Substitutions in a minibinder against a Streptomyces SH3 domain-containing protein

Target sequence: MFLRTRAGRNTASVLTTLLLLGGMGAATAGTSHAGSQAVYCNVYGGVNGGGQGVMKGTYNLKNGPSASCPNQRSVSTNTTFYFWCGGYNDAGNLWLYGRVAGGTSASDYGWMSADNFKSWPTGWSYC

Starting binder sequence: MPKMKTVTYAEMERIFDEIQDKHPDAIIIGNEEPEPDGSTVYNVTVFIGDKTEFYLFRVPPEQ

Here is the predicted structure of the unmutated complex.
Amino acid sequence: MFLRTRAGRNTASVLTTLLLLGGMGAATAGTSHAGSQAVYCNVYGGVNGGGQGVMKGTYNLKNGPSASCPNQRSVSTNTTFYFWCGGYNDAGNLWLYGRVAGGTSASDYGWMSADNFKSWPTGWSYC
Amino acid sequence: MPKMKTVTYAEMERIFDEIQDKHPDAIIIGNEEPEPDGSTVYNVTVFIGDKTEFYLFRVPPEQ
């Protein structure tokens, strides 16, 4: 992970600045609940961080953070998935937005349930 | 969704320099994604004021 700003362009150490940027956006978006909106599909998650997981089985990459969203592609067991961001859906389930390893196209970028990895996801940032 | 662009590391750095020259307030954050073929994909987010831009750079291994 790296950070570049005009002031930081000449400095090699970026660890401190990373922590400051990890809280941007999601924390200030508020916690408003629109009671009728349980599932959102066709959602772009963004790229706010890192981390990765390994698939514990074969599961579908979704176009939104819910099992009821449309499938984009299958992802095989033992495949690495790079996290770009994550969040809890309205049902309280953790989903990660990211990229399937080796993927180079939009069909390889999408949402995966946290339950589908060999270990509970760590190192991710909120969308 | 941005298209993945294959570049050298030096080309990627020049792109960052150009962004920062045009937008001195830009904040550029990237993460390394080490690929099975030995390349590294950099997932890059650029904050310019209240706007966000997203880039994917694939950097092949040095020959």
């Amino acid at each position: 992970m790296f950070l570049r700003t005009r002031a930081g362009r000449n400095t090699a150490s970026v660890l401190t600045t990373l922590l400051l940027l990890g809280g941007m956006g999601a924390a200030t978006a508020g916690t408003s609940h629109a009671g009728s909106q349980a599932v959102y599909c066709n959602v772009y998650g963004g790229v706010n961080g890192g981390g990765q997981g390994v698939m514990k089985g074969t599961y579908n990459l979704k176009n939104g953070p819910s099992a009821s969203c449309p499938n984009q592609r299958s992802v095989s067991t033992n495949t690495t998935f790079y996290f770009w961001c994550g969040g809890y859906n309205d049902a309280g389930n953790l989903w990660l937005y990211g990229r399937v390893a080796g993927g180079t196209s939009a069909s390889d970028y999408g949402w995966m349930s946290a339950d589908n990895f060999k270990s509970w996801p760590t190192g991710w940032s909120y969308c | 969704m941005p298209k993945m662009k294959t570049v050298t590391y030096a080309e990627m750095e020049r792109i960052f320099d150009e962004i920062q020259d045009k937008h001195p307030d830009a904040i550029i954050i990237g993460n390394e994604e080490p690929e099975p073929d030995g390349s590294t994909v950099y997932n890059v987010t650029v904050f310019i004021g209240d706007k966000t831009e997203f880039y994917l750079f694939r950097v092949p291994p040095e020959q």

The target is an SH3 domain-containing protein from Streptomyces, or possibly one domain of it. Its strands present aromatic Tyr82, Trp84 and Tyr109 alongside positively charged Arg99, with glycine-rich loops nearby. The 63-residue binder starts with its sheet against this site, while its helix and first strand also meet the target's arginine-rich N-terminal segment.

Every structure and binding effect described here is computed, not measured. Each design makes several substitutions in the template, the best binder so far.

The first design combines D21E, G30L, P34V and E35D, and it ranks higher. Binder Asp35 keeps the glutamate's bonds to target Tyr82, Arg99 and Gly102 and now also rests against that glycine, suggesting that the shorter acid fits well. Binder Val34 retains a backbone hydrogen bond to target Tyr82. In the shifted pose, binder Glu21 lacks the old salt bridges, and the backbone at position 30 pairs with target Arg4 instead of Phe2. The substitutions share the credit, and all enter the template.

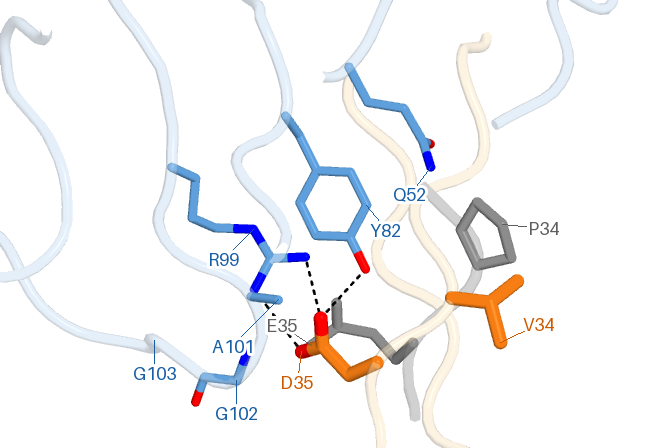
E35D and P34V near target Tyr82, Arg99 and Gly102, with old side chains gray, new ones orange and target residues blue. Throughout, dashed lines are the polar contacts of just the one model drawn; the description keeps to bonds found in a majority of the models.

With A26G, E32D, E33D and L56Y, predicted affinity falls sharply. In the template, binder Glu32 pairs with target Arg4, and binder Glu33 bonds to target Trp84 and Arg99. Shorter acids may struggle to reach these partners, but no reliable complex is predicted to show it.

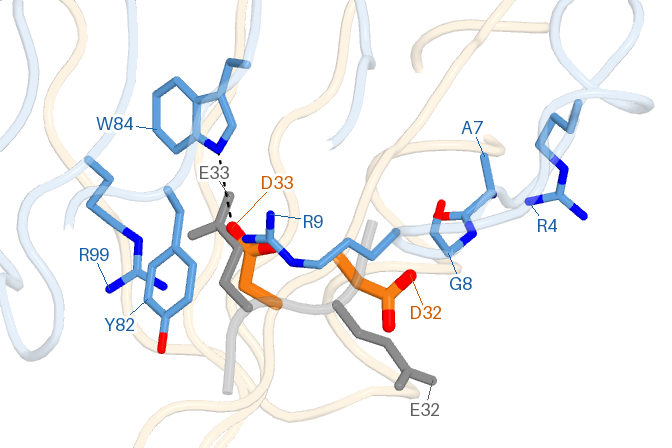
E33D and E32D with target Arg4, Tyr82, Trp84 and Arg99.

A design carrying E33I, V41I, F54W and L56F ranks far lower. Isoleucine at binder position 33 can neither pair with target Arg99 nor accept a side-chain hydrogen bond from Trp84. Larger rings at binder positions 54 and 56 might also crowd the site, although the new pose is uncertain.

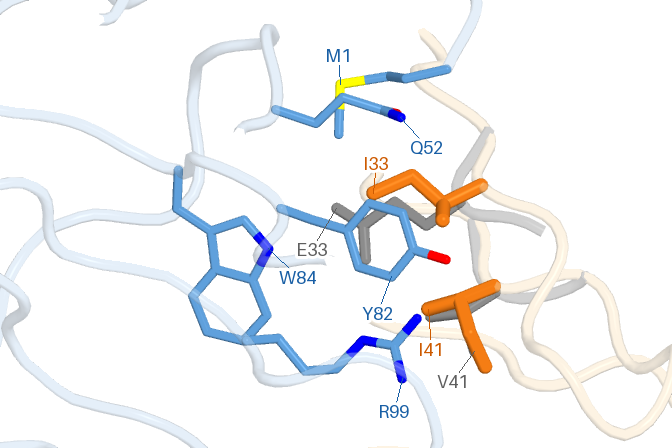
E33I and V41I laid onto the template's pose, near target Tyr82, Trp84 and Arg99.

The substitutions D35A, V41I, L56M and R58M make the modelled interaction much weaker. Alanine removes the binder carboxylate that links target Tyr82, Arg99 and Gly102. That loss is a plausible cause, though the binder cannot be placed with confidence.

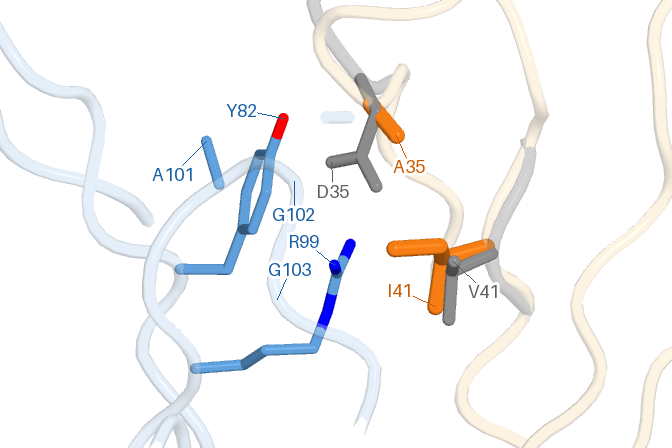
D35A and V41I overlaid on the template's pose, beside target Tyr82, Arg99 and Gly102.

After L30W, V34I and V41D, the design is far less likely to bind, by the model. Binder Val41 lies against target Arg99, so an acid there might seem attractive. However, binder Glu33 and Asp35 already engage that arginine, and another negative charge could repel them. Without a dependable pose, the bulky tryptophan remains a suspect too.

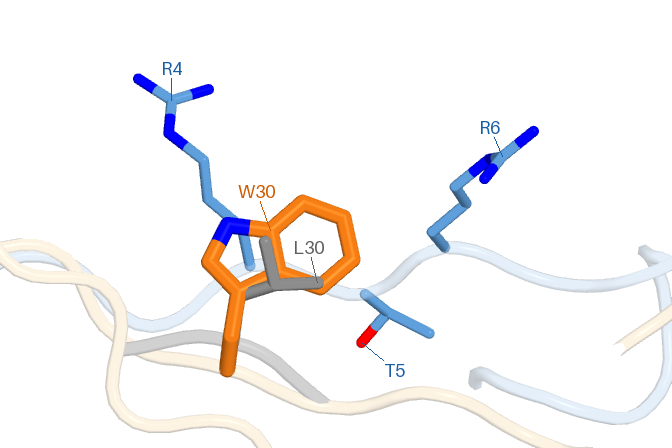
L30W placed in the template's pose, with target Arg4, Thr5 and Arg6.

Combining I28V, E33D and V34S gives a design that ranks worse. Binder Asp33 still reaches target Tyr82 and Arg99 but loses the hydrogen bond to Trp84, consistent with its being one carbon shorter. Binder Ser34 keeps its backbone bond. As the pose moves, binder positions 28 and 30 also lose their backbone pairing with target Arg6 and Arg4.

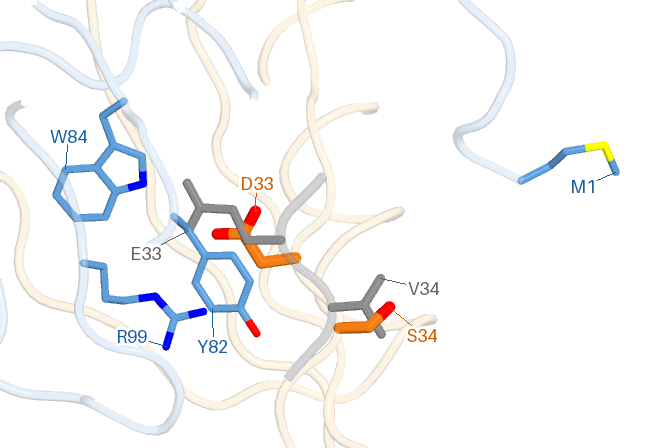
E33D and V34S beside target Tyr82, Trp84 and Arg99.

For E32K, E33Q, N43H and L56N, predicted affinity drops steeply. The first two reverse or remove charges facing target Arg4 and Arg99, and L56N puts a polar amide where leucine lay against target Trp84 and Tyr109. Any of these could matter, and no trustworthy structure separates them.

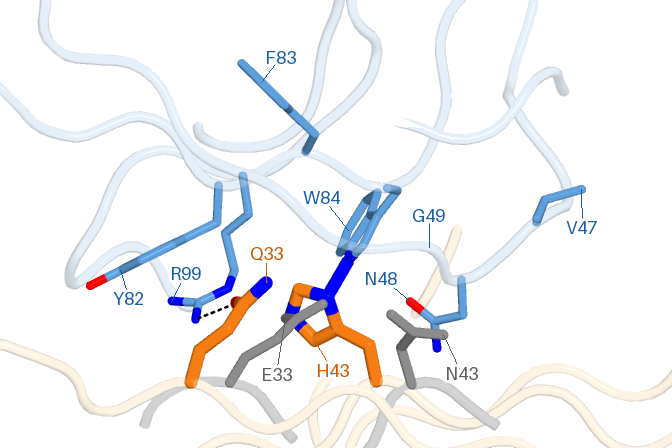
N43H and E33Q among target Val47, Gly49, Trp84 and Arg99.

The design with I28E, E33L and D35P ranks far worse. Both binder acids that pair with target Arg99 are gone, and proline may distort the first strand. Leucine could in principle suit the aromatic neighbours, but no convincing pose emerges.

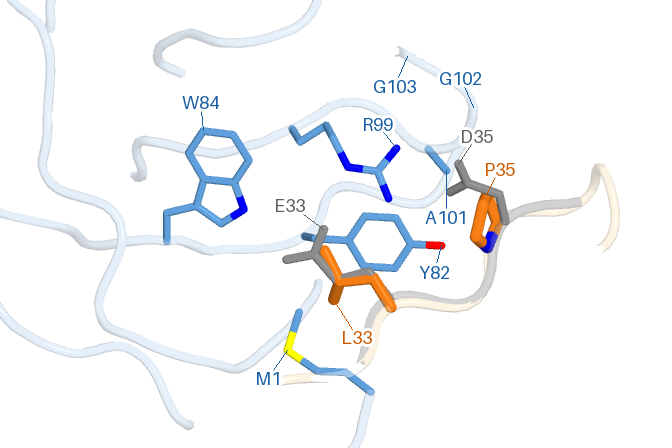
E33L and D35P superimposed on the template's pose, near target Tyr82, Trp84, Arg99 and Gly102.

When M1L, Q20W, E33G and D35H are introduced, the modelled interaction gets much weaker. The same acids are removed, and neither glycine nor histidine offers target Arg99 a negative charge. Binder Met1, which touched target Val47, Trp84 and Tyr97, changes too, but the new contacts cannot be assigned.

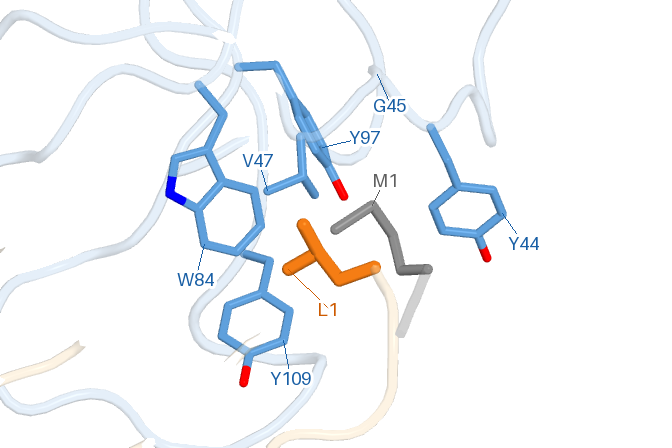
M1L laid onto the template's pose, with target Val47, Trp84, Tyr97 and Tyr109.

With M1V, L30F, E32D and L56M, the ranking is about the same, and the template is retained. Binder Val1 and Met56 both lie against target Trp84 and Tyr109, so other nonpolar side chains seem acceptable there. Binder Phe30 and Asp32 lose their hold on target Arg4 and Phe2, and binder Phe54 leaves target Val47 and Asn48. These contacts may therefore contribute little.

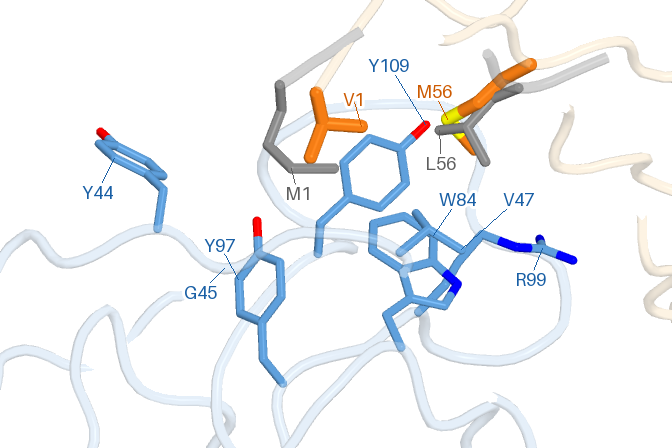
M1V and L56M near target Trp84, Tyr97 and Tyr109.

The combination E13Q, Q20K and P36K ranks much lower. It removes the salt bridge from binder Glu13 to target Arg6 and replaces the proline touching target Ala101. The added positive charge may be unwelcome among the target's arginines, though the pose is too uncertain to confirm this.

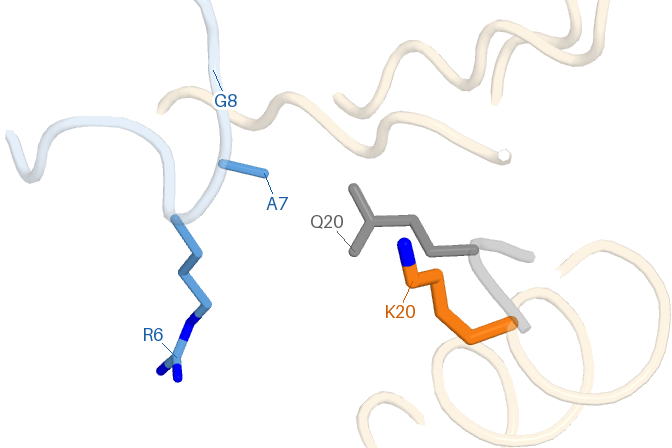
Q20K with target Arg6, Ala7 and Gly8.

Substituting F16L, E33S and D35E makes binding far less likely, by the model. No reliable pose results, but glutamate at binder position 35 reached its partners in the starting design. Suspicion thus falls more on binder Ser33, which is short and cannot form a salt bridge with target Arg99.

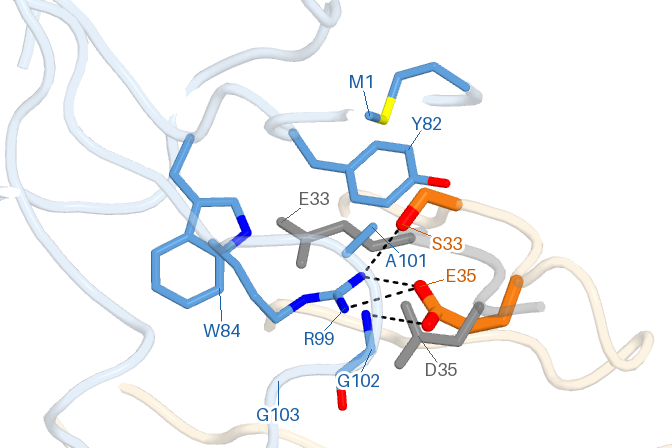
D35E and E33S beside target Tyr82, Trp84, Arg99 and Gly102.

With M4H, A26T, V34L and P36Q, predicted affinity falls a long way. In the template, binder Met4 and Pro36 touch target Thr104 and Ala101. Losing this packing or the proline's rigidity might unsettle the nearby acids, but no firm pose is available and the old contacts do not clearly explain so large a fall.

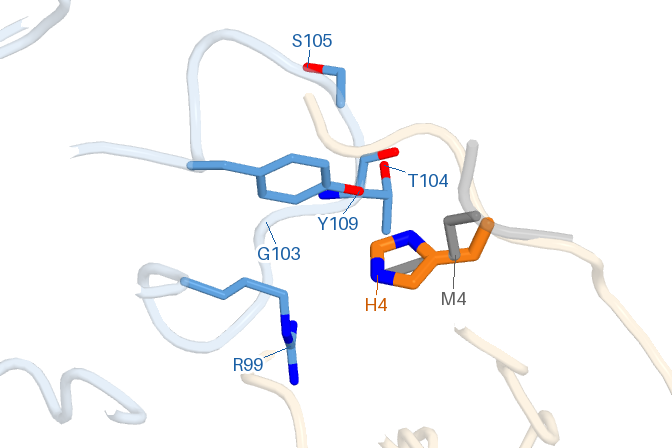
M4H overlaid on the template's pose, near target Arg99, Thr104 and Tyr109.

A design bearing M4L, I28R, E32K and N43H ranks far lower. Positive charges now occupy positions that faced target Arg6 and Arg4, and histidine may be too bulky beside target Val47 and Trp84. The binder's placement is unresolved, and because E32K and N43H again occur together, their effects cannot be separated.

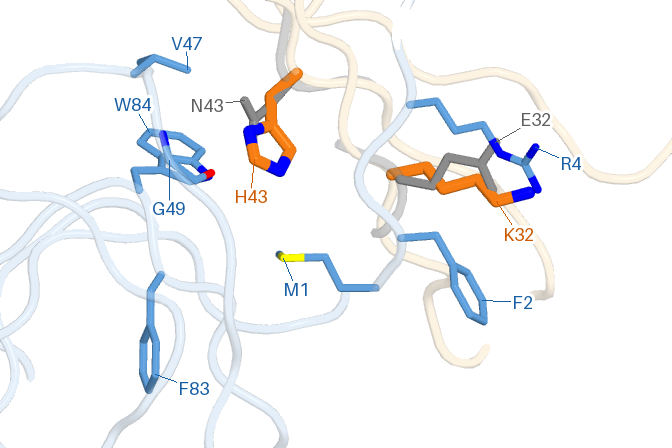
N43H and E32K placed in the template's pose, with target Phe2, Arg4, Val47 and Trp84.

The set M1P, F16L, Q20E and D35E weakens the modelled interaction. Binder Glu35 keeps the polar bonds but no longer nestles against target Gly102. In an altered pose, binder Pro1 trades target Val47, Trp84 and Tyr97 for Tyr44 and Tyr109. New bonds from binder Glu20 and the Leu16 backbone to target Arg6 apparently do not compensate.

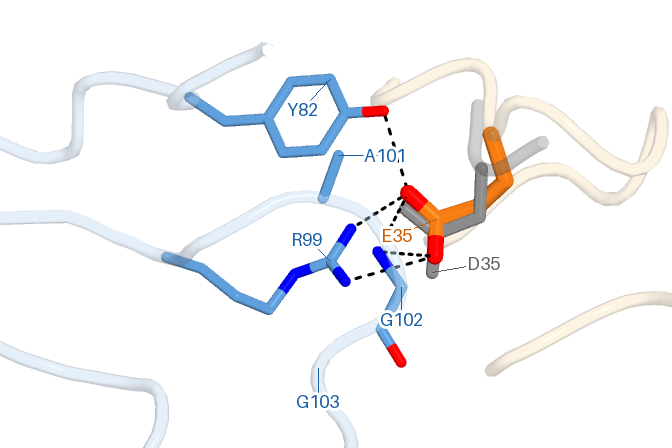
D35E with target Tyr82, Arg99 and Gly102.

With Q20F, N43S and F54M, predicted affinity rises. Binder Ser43 gives up the asparagine's hydrogen bond to the backbone of target Gly49 and makes one to Trp84, while still touching that ring and Val47. Binder Met54 meets target Gly46 instead of Val47 and Asn48, and binder Phe20 has no lasting contact. The pose shifts, bringing binder Met1 against target Tyr109 and releasing the helix from target Arg6. Smaller side chains may let the sheet settle better, but no substitution is tested alone. All three are kept.

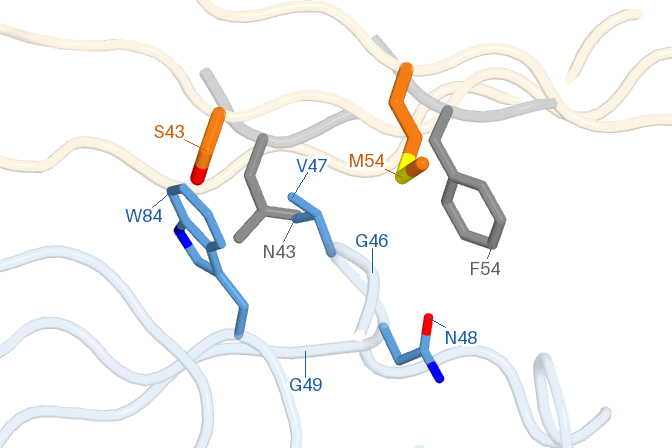
N43S and F54M near target Gly46, Val47, Gly49 and Trp84.

This design is the best overall and ranks far higher than the start. It carries Q20F, D21E, G30L, P34V, E35D, N43S and F54M.

Final binder sequence: MPKMKTVTYAEMERIFDEIFEKHPDAIIILNEEVDPDGSTVYSVTVFIGDKTEMYLFRVPPEQ

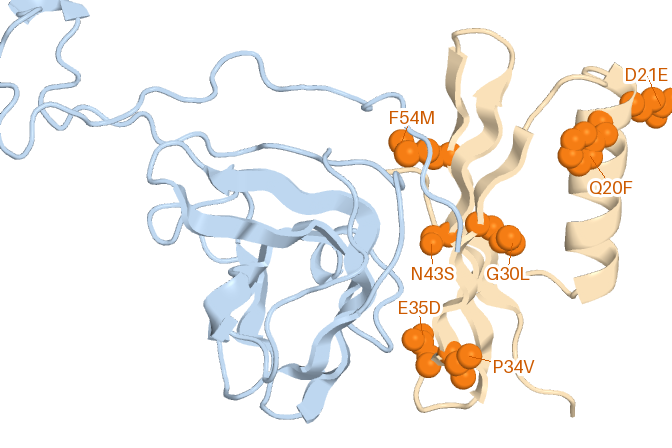
The final complex, with the target pale blue, the binder pale orange and side chains that differ from the start as orange spheres.

The predictions favor a binder that places two acids around target Arg99: glutamate at position 33, long enough to reach target Trp84 as well, and aspartate at 35, close against target Tyr82 and Gly102. Every design replacing binder Glu33 ranks lower, although always with other substitutions present. Around these acids, the favored binder has nonpolar side chains at 1 and 56 against the target's aromatic rings, a small hydrogen-bonding residue at 43 and a backbone bond from 34. It also keeps the packing of its Met4, Pro36 and Val41.

Contacts with the target's N-terminal segment appear dispensable. The predictions argue against removing either central acid or adding positive charge near the target's arginines and, more tentatively, against a bulky residue at binder position 43 or an extra acid at 41.